The starting design is a 94-residue helical minibinder that lays its fourth helix across the β-strands of ribosomal protein S6 from Saccharomycetales, with its third helix alongside. Every structure and every effect of a change described here is a computer prediction, not a measurement.

Target sequence: MLYEIVGIARAVGKETATKETIEVLKTIGKQIIDNRGVVRDIKSWGIRPLPKIMKKHGDSYLYGSFFYLKFDASPGVQSEISRILRVDRRMIRSTVVKLGGESLKNTM

Starting design: GISKKDYKKARKEIKKAFEKEAKEKDKEKAKKEFTKKAEKVFKKYLSDEAWNNAKDAIERLFDMIYEGKSEKERKENAEKTWLYIDFYIEDYLQ

A model of the two together, with the target as the first chain:
């Protein structure tokens, strides 16, 4: 199944934020590949202001590092990646979108 | 925040406006039209000052669509950008 993730990692300084975003992407990318998935696209949107001060993992943030990941995987792998991102201390927020909506309509 | 019913209605209207205006090649024309339509929805619930603060952030998100130069890239970017705008709608209205 085809999925997209839009994520916002913490931005604790420009160089550190870039490194942490890459590390998060490597972590979930490895999880996908090790479980017979395919990474199709990765993009970084850079550091951008958040709509409000957000608290996560005991800290407050005004900025986040925005990234995108497109991949093929089983629902089980996607669910595990969502869990990894939810508990990762470097993550402020993530949203998973299932692109199979049009494909799901065709299979129905 | 606003009622769950009002939130769903506002979100639907903003999504409709986004989908329509994000098809435009001209970034400044598209952003202006999207912002105009979004303003009508947001100002039902936000003060003028709150909207002025939100407007800048929403316009910066809209600009993400046009960081891609091809039509294919802009279409893909629009789908991603909506997810971030949706996040902002939730935070500003709830």

Binder L83, Y84 and F87 cover a hydrophobic patch that includes target V6, I8 and F66. Nearby, M64 and K80 rest on target W45, Y88 and Y92 meet target P51, and E90 and D91 form salt bridges with target R93. Residues belong to the binder unless marked as the target's.

## Candidate 1

Y84 lies against target V6, I8 and F66 and hydrogen-bonds to the backbone of target G7 and F67. What does Y84A do?

Result: The change is predicted to be harmful, and no reliable binding arrangement emerges. Alanine probably leaves too much of the patch uncovered.

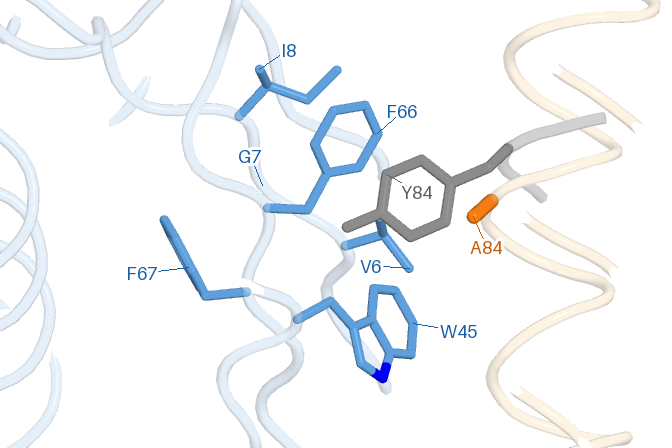
Y84A near target V6, I8 and F66, with the old side chain gray, the new one orange and target residues blue. Each close-up shows one of several predicted models, with close polar atoms joined by dashes; the text counts only contacts that most of the models share.

## Candidate 2

E59 has no lasting target contact, L83 touches target V6 and V97, Y84 sits on the hydrophobic patch, and Y88 meets target P51 and the P49 backbone. How does E59R+L83D+Y84F+Y88V fare?

Result: The predicted effect is negative, with the binder's placement uncertain. Aspartate against valines is a plausible cost, though no change is tested alone.

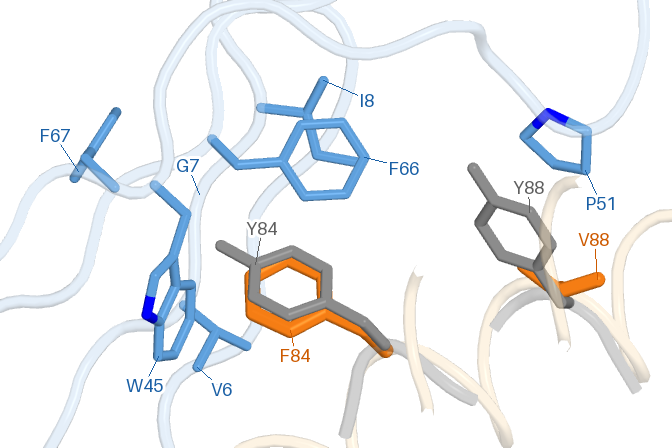
Y84F and Y88V with target V6, I8, P51 and F66.

## Candidate 3

Y84L replaces the ring on target V6, I8 and F66, and its hydrogen-bonding hydroxyl, with an aliphatic side chain. What follows?

Result: This is predicted to be helpful, and it becomes the best design so far. L84 touches target V6, W45 and F66. The binder shifts, bringing A57 onto target P51 while E90 loses target R93. A medium-sized hydrophobe seems to fit better than tyrosine and cover more than alanine.

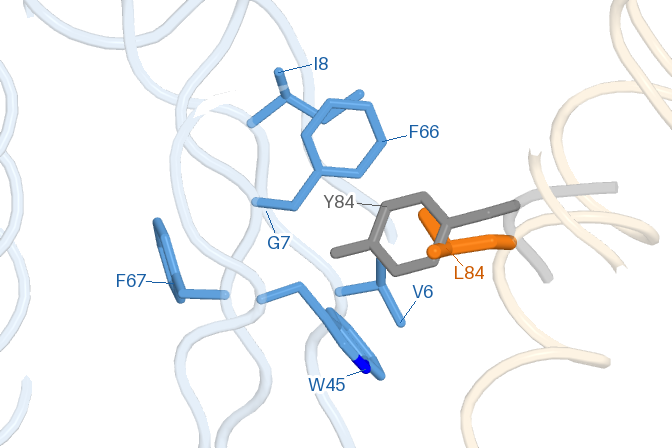
Y84L among target V6, I8, W45 and F66.

## Candidate 4

F87 now rests on target R93, S94 and T95. What happens with F87L?

Result: The predicted effect is positive, and the change is kept. L87 touches target I8 and R93. Another shift restores the E90 bridge to target R93 and the Y88 bond to the target P49 backbone, although A57 leaves target P51. The smaller side chain may let the helix settle more comfortably.

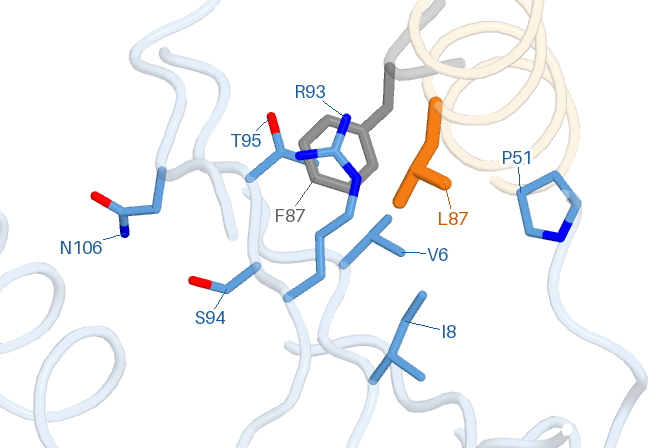
F87L beside target I8, R93 and T95.

## Candidate 5

N53, in the third helix, makes no consistent contact with the target. What comes of N53Y?

Result: It is predicted to be very harmful, leaving no trustworthy model of the complex. The earlier contacts do not explain why.

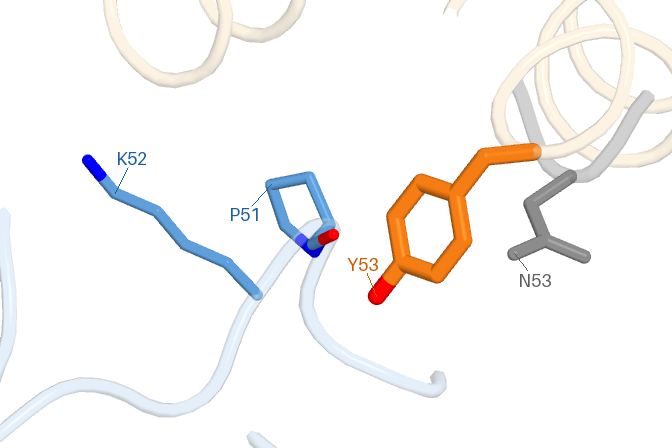
N53Y overlaid on the earlier design's pose, near target P51 and K52.

## Candidate 6

E79 began near the like-charged target E4 but now has no regular partner. Does reversing its charge with E79K matter?

Result: The change is predicted to be harmless, with no clear gain, and is not kept. K79 finds no partner either, which probably explains the indifference.

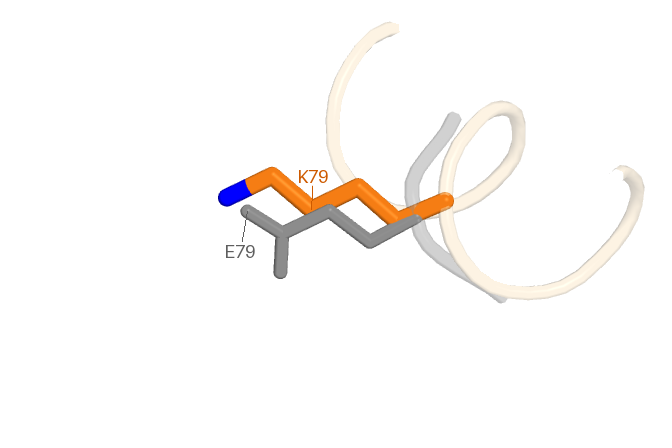
E79K, with no target residue close enough to draw.

## Candidate 7

A54 has no lasting contact with the target. How does the longer side chain of A54M fare?

Result: The predicted effect is negative. The methionine also stays clear of the target. D91 loses its packing against target P51 and K52, while L87 and Y92 gain contacts, so the cost may be indirect.

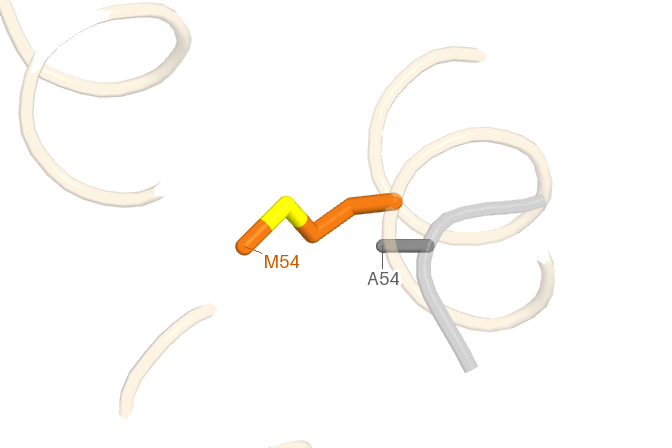
A54M, with no target residue within drawing range.

## Candidate 8

E67, in a loop, only grazes target K43. What does E67Y do?

Result: The prediction is strongly negative, and the binder has no dependable placement. Losing an acid near target K43 and R48 may matter, but so faint a contact explains little.

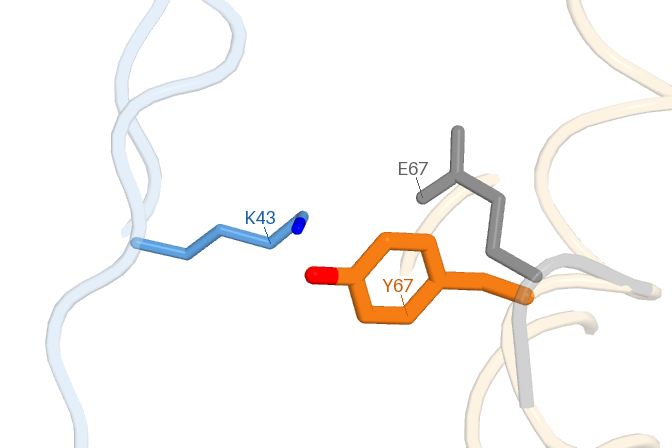
E67Y overlaid on the earlier design's pose, beside target K43.

## Candidate 9

E79 has no partner, L83 touches target E4, V6 and Y68, and L84 touches target W45 and F66. D91 lies against target P51 and K52 and pairs with target R93. What about E79K+L83I+L84V+D91E?

Result: The set is predicted to be helpful and is carried forward. I83 meets target E4, V6 and V97, V84 adds target V6, and K79 remains free. E91 keeps the aspartate's contacts and adds target M54, plus a salt bridge and backbone hydrogen bond with target K52. Y92 also bonds to the target P51 backbone. Longer reach at 91 may contribute, but this candidate cannot separate the changes.

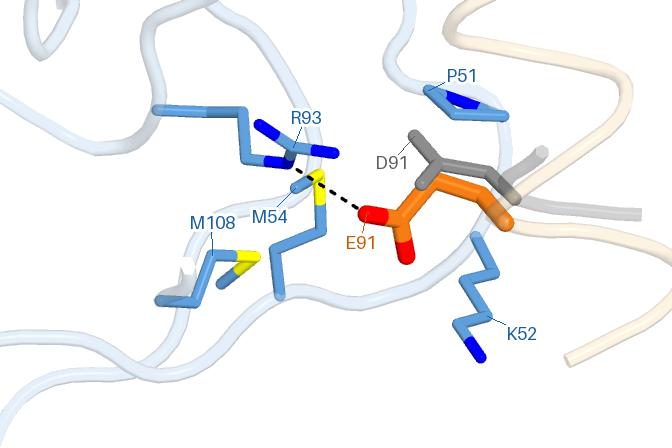
D91E with target P51, K52, M54 and R93.

## Candidate 10

E91 spans target P51, K52, M54 and R93. What happens when E91D alone restores the shorter acid?

Result: The reversal is predicted to be very harmful. D91 still pairs with target R93 but loses target M54 and the polar links to target K52. With charge unchanged, glutamate's extra length appears to be what counts.

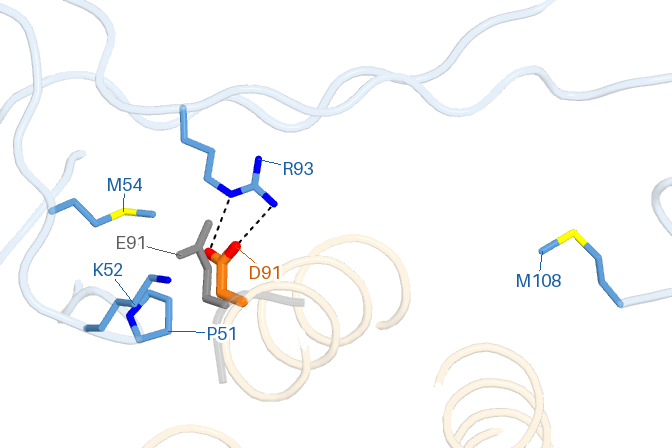
E91D with target P51, K52, M54 and R93.

## Candidate 11

A54 still has no steady partner in the best design so far. How does A54M behave in this setting?

Result: The predicted effect is strongly negative, with no reliable complex. Contacts offer no explanation, though methionine may disturb how the binder's helices sit.

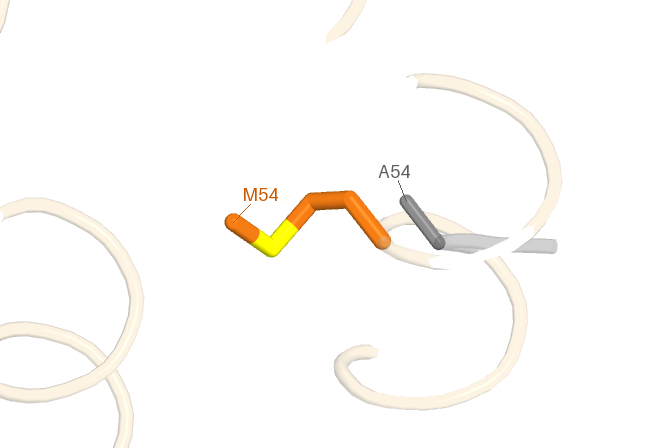
A54M, with no target residue near enough to show.

## Candidate 12

I58 has no regular target contact, I83 and V84 cover target V6 and its neighbours, and Y88 meets target P49, P51 and F66. What does I58L+I83N+V84F+Y88I do?

Result: Together they are predicted to be very harmful, and the placement becomes uncertain. Polarity at 83, bulk at 84 or the lost ring at 88 could each be responsible.

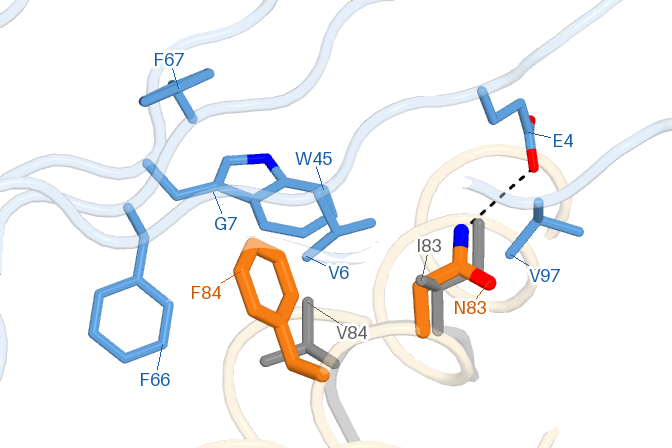
V84F and I83N near target V6, W45, F66 and V97.

## Candidate 13

L87 touches target I8, R93 and T95. Y88 and Y92 lie on target P51 and hydrogen-bond to the backbone of target P49 and P51, respectively. How does L87V+Y88F+Y92I fare?

Result: The predicted effect is strongly positive, making this the best design so far. V87 touches target R93 and T95, F88 target P51 and F66, and I92 target P51. Both tyrosine hydrogen bonds disappear, as does the E91 salt bridge to target K52, but A54 reaches target P51 and A57 reaches target P49 and P51. Trimming these side chains may jointly let the third helix move closer.

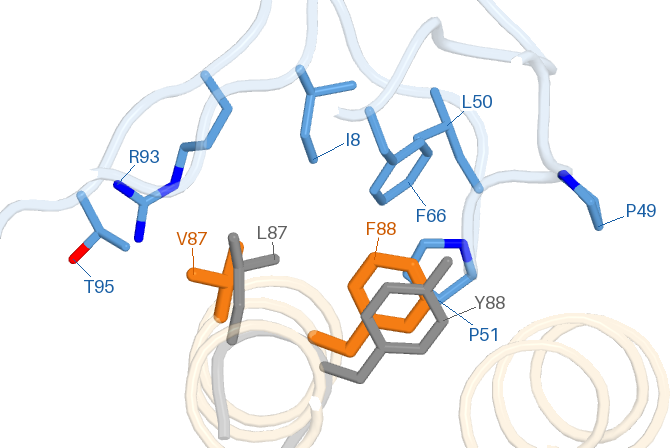
Y88F and L87V with target P51, F66, R93 and T95.

## Candidate 14

N53 brushes target P51, L61 brushes target R48 and F66, K75 has no partner, and I92 rests on target P51. What comes of N53Y+L61E+K75R+I92E?

Result: The combination is predicted to be very harmful and yields no credible complex. N53Y was costly alone earlier, and the new acids at hydrophobic positions may add to that.

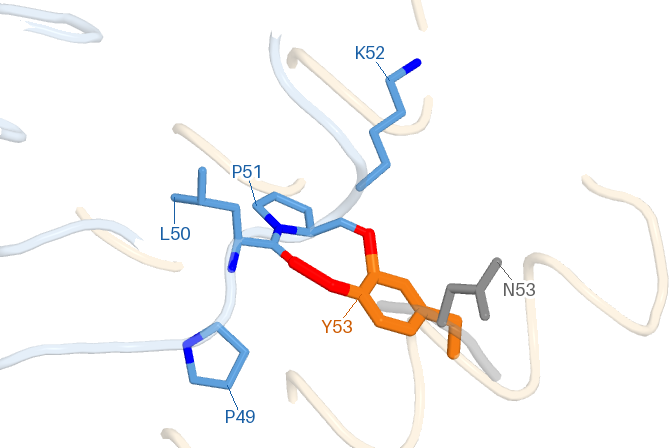
N53Y beside target P49, L50, P51 and K52.

## Candidate 15

A57 sits against target P49 and P51, K79 is free, F88 touches target P51 and F66, and E90 pairs with target R93. What does A57Q+K79F+F88I+E90D do?

Result: A large negative effect is predicted, with no dependable placement. Crowding at 57, a missing ring at 88 and a shorter acid at 90 are all possible causes.

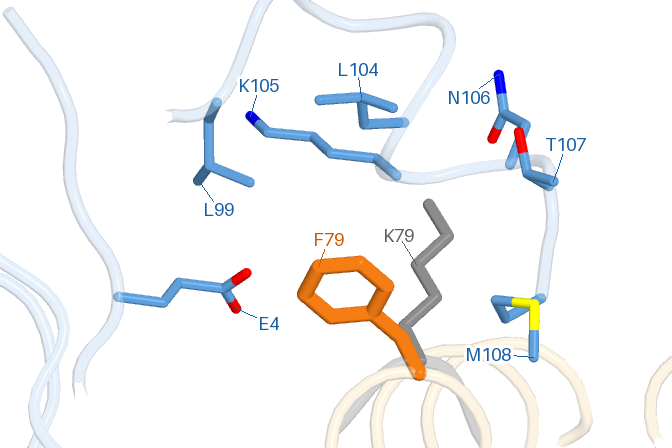
K79F overlaid on the earlier design's pose, near target E4, L99 and L104 to M108.

## Candidate 16

E91 now touches target M54, pairs with target R93 and has a backbone hydrogen bond with target K52. What follows from E91S?

Result: Serine is predicted to be very harmful, leaving the binding arrangement unresolved. It lacks both the charge and the reach that seem useful here.

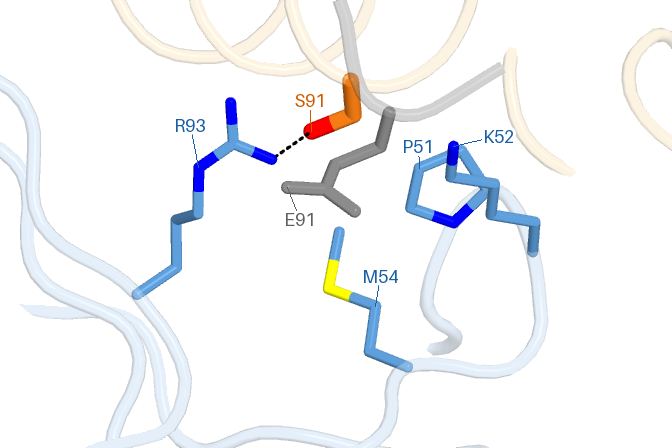
E91S with target P51, K52, M54 and R93.

## Candidate 17

The methyl group of A57 meets target P49 and P51. How does the broader surface of A57Y fare?

Result: The predicted effect is strongly negative, and no reliable complex forms in the model. There is probably too little room for a ring against these prolines.

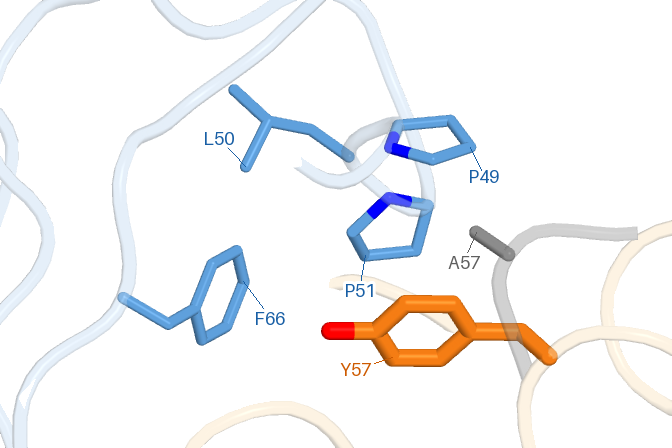
A57Y near target P49, P51 and F66.

## Candidate 18

A57 touches target P49 and P51, M64 lies on target W45 and R48, E67 pairs with target R48, and E91 with target R93. What about A57D+M64V+E67G+E91L?

Result: This is predicted to be very harmful, with the placement in doubt. The changes remove acids from salt bridges, shorten M64 and put charge against prolines, so the cost may be shared.

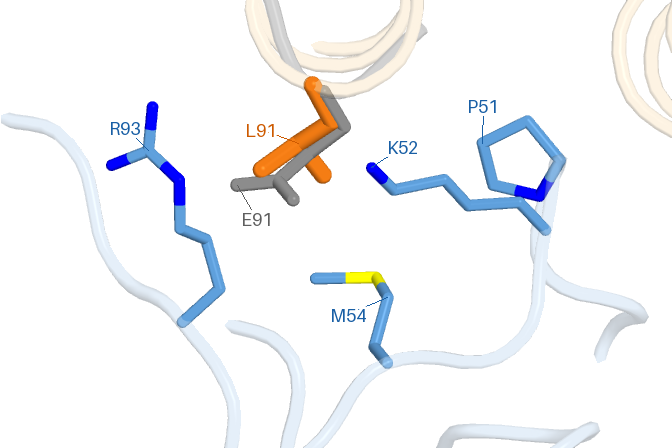
E91L overlaid on the earlier design's pose, with target K52, M54 and R93.

## Candidate 19

E76 and A78 have no lasting target contacts, F88 touches target P51 and F66, and E90 pairs with target R93. What does E76S+A78L+F88N+E90I do?

Result: The prediction is strongly negative. N88 keeps target P51 but loses target F66, I90 and S76 have no partner, and L78 finds target M108. The binder shifts, separating M64 from target W45 and K80 from target D41. The lost ring and acid are likely contributors, though neither is isolated.

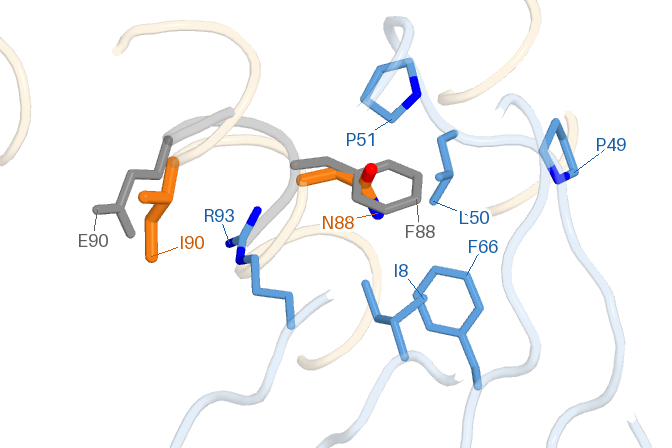
F88N and E90I with target P51, F66 and R93.

## What the predictions favor

Candidate 13 is the best design overall, with a confidently modelled interface and a large predicted improvement over the start. It carries E79K+L83I+Y84V+F87V+Y88F+D91E+Y92I.

Final design: GISKKDYKKARKEIKKAFEKEAKEKDKEKAKKEFTKKAEKVFKKYLSDEAWNNAKDAIERLFDMIYEGKSEKERKENAKKTWIVIDVFIEEILQ

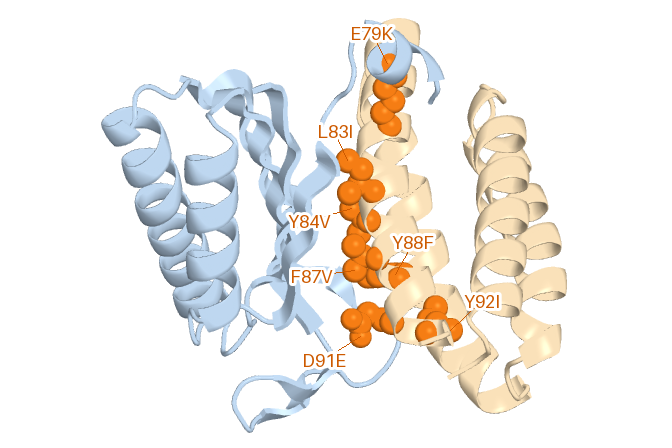
The final complex, with the target pale blue, the binder pale orange and side chains that differ from the start as orange spheres.

On the target's strands, from V6 and F66 across to T95, the predictions favor compact aliphatic side chains at binder positions 83, 84 and 87. Leucine improves on the aromatic residues at 84 and 87, while alanine at 84 seems too small. Around target P49 and P51, they favor small residues at 54 and 57, a ring at 88 and a hydrophobe at 92, although the evidence for 88 and 92 comes only from combined changes.

At the edges, the best-supported preference is glutamate at 91, long enough to reach target K52 and M54 while pairing with target R93. E90 shares that arginine, E67 pairs with target R48 and K80 with target D41, and M64 covers target W45.

The predictions argue against bulk at 53, 54 and 57, tyrosine at 67, a shorter or uncharged residue at 91 and, less certainly, polar residues at 83.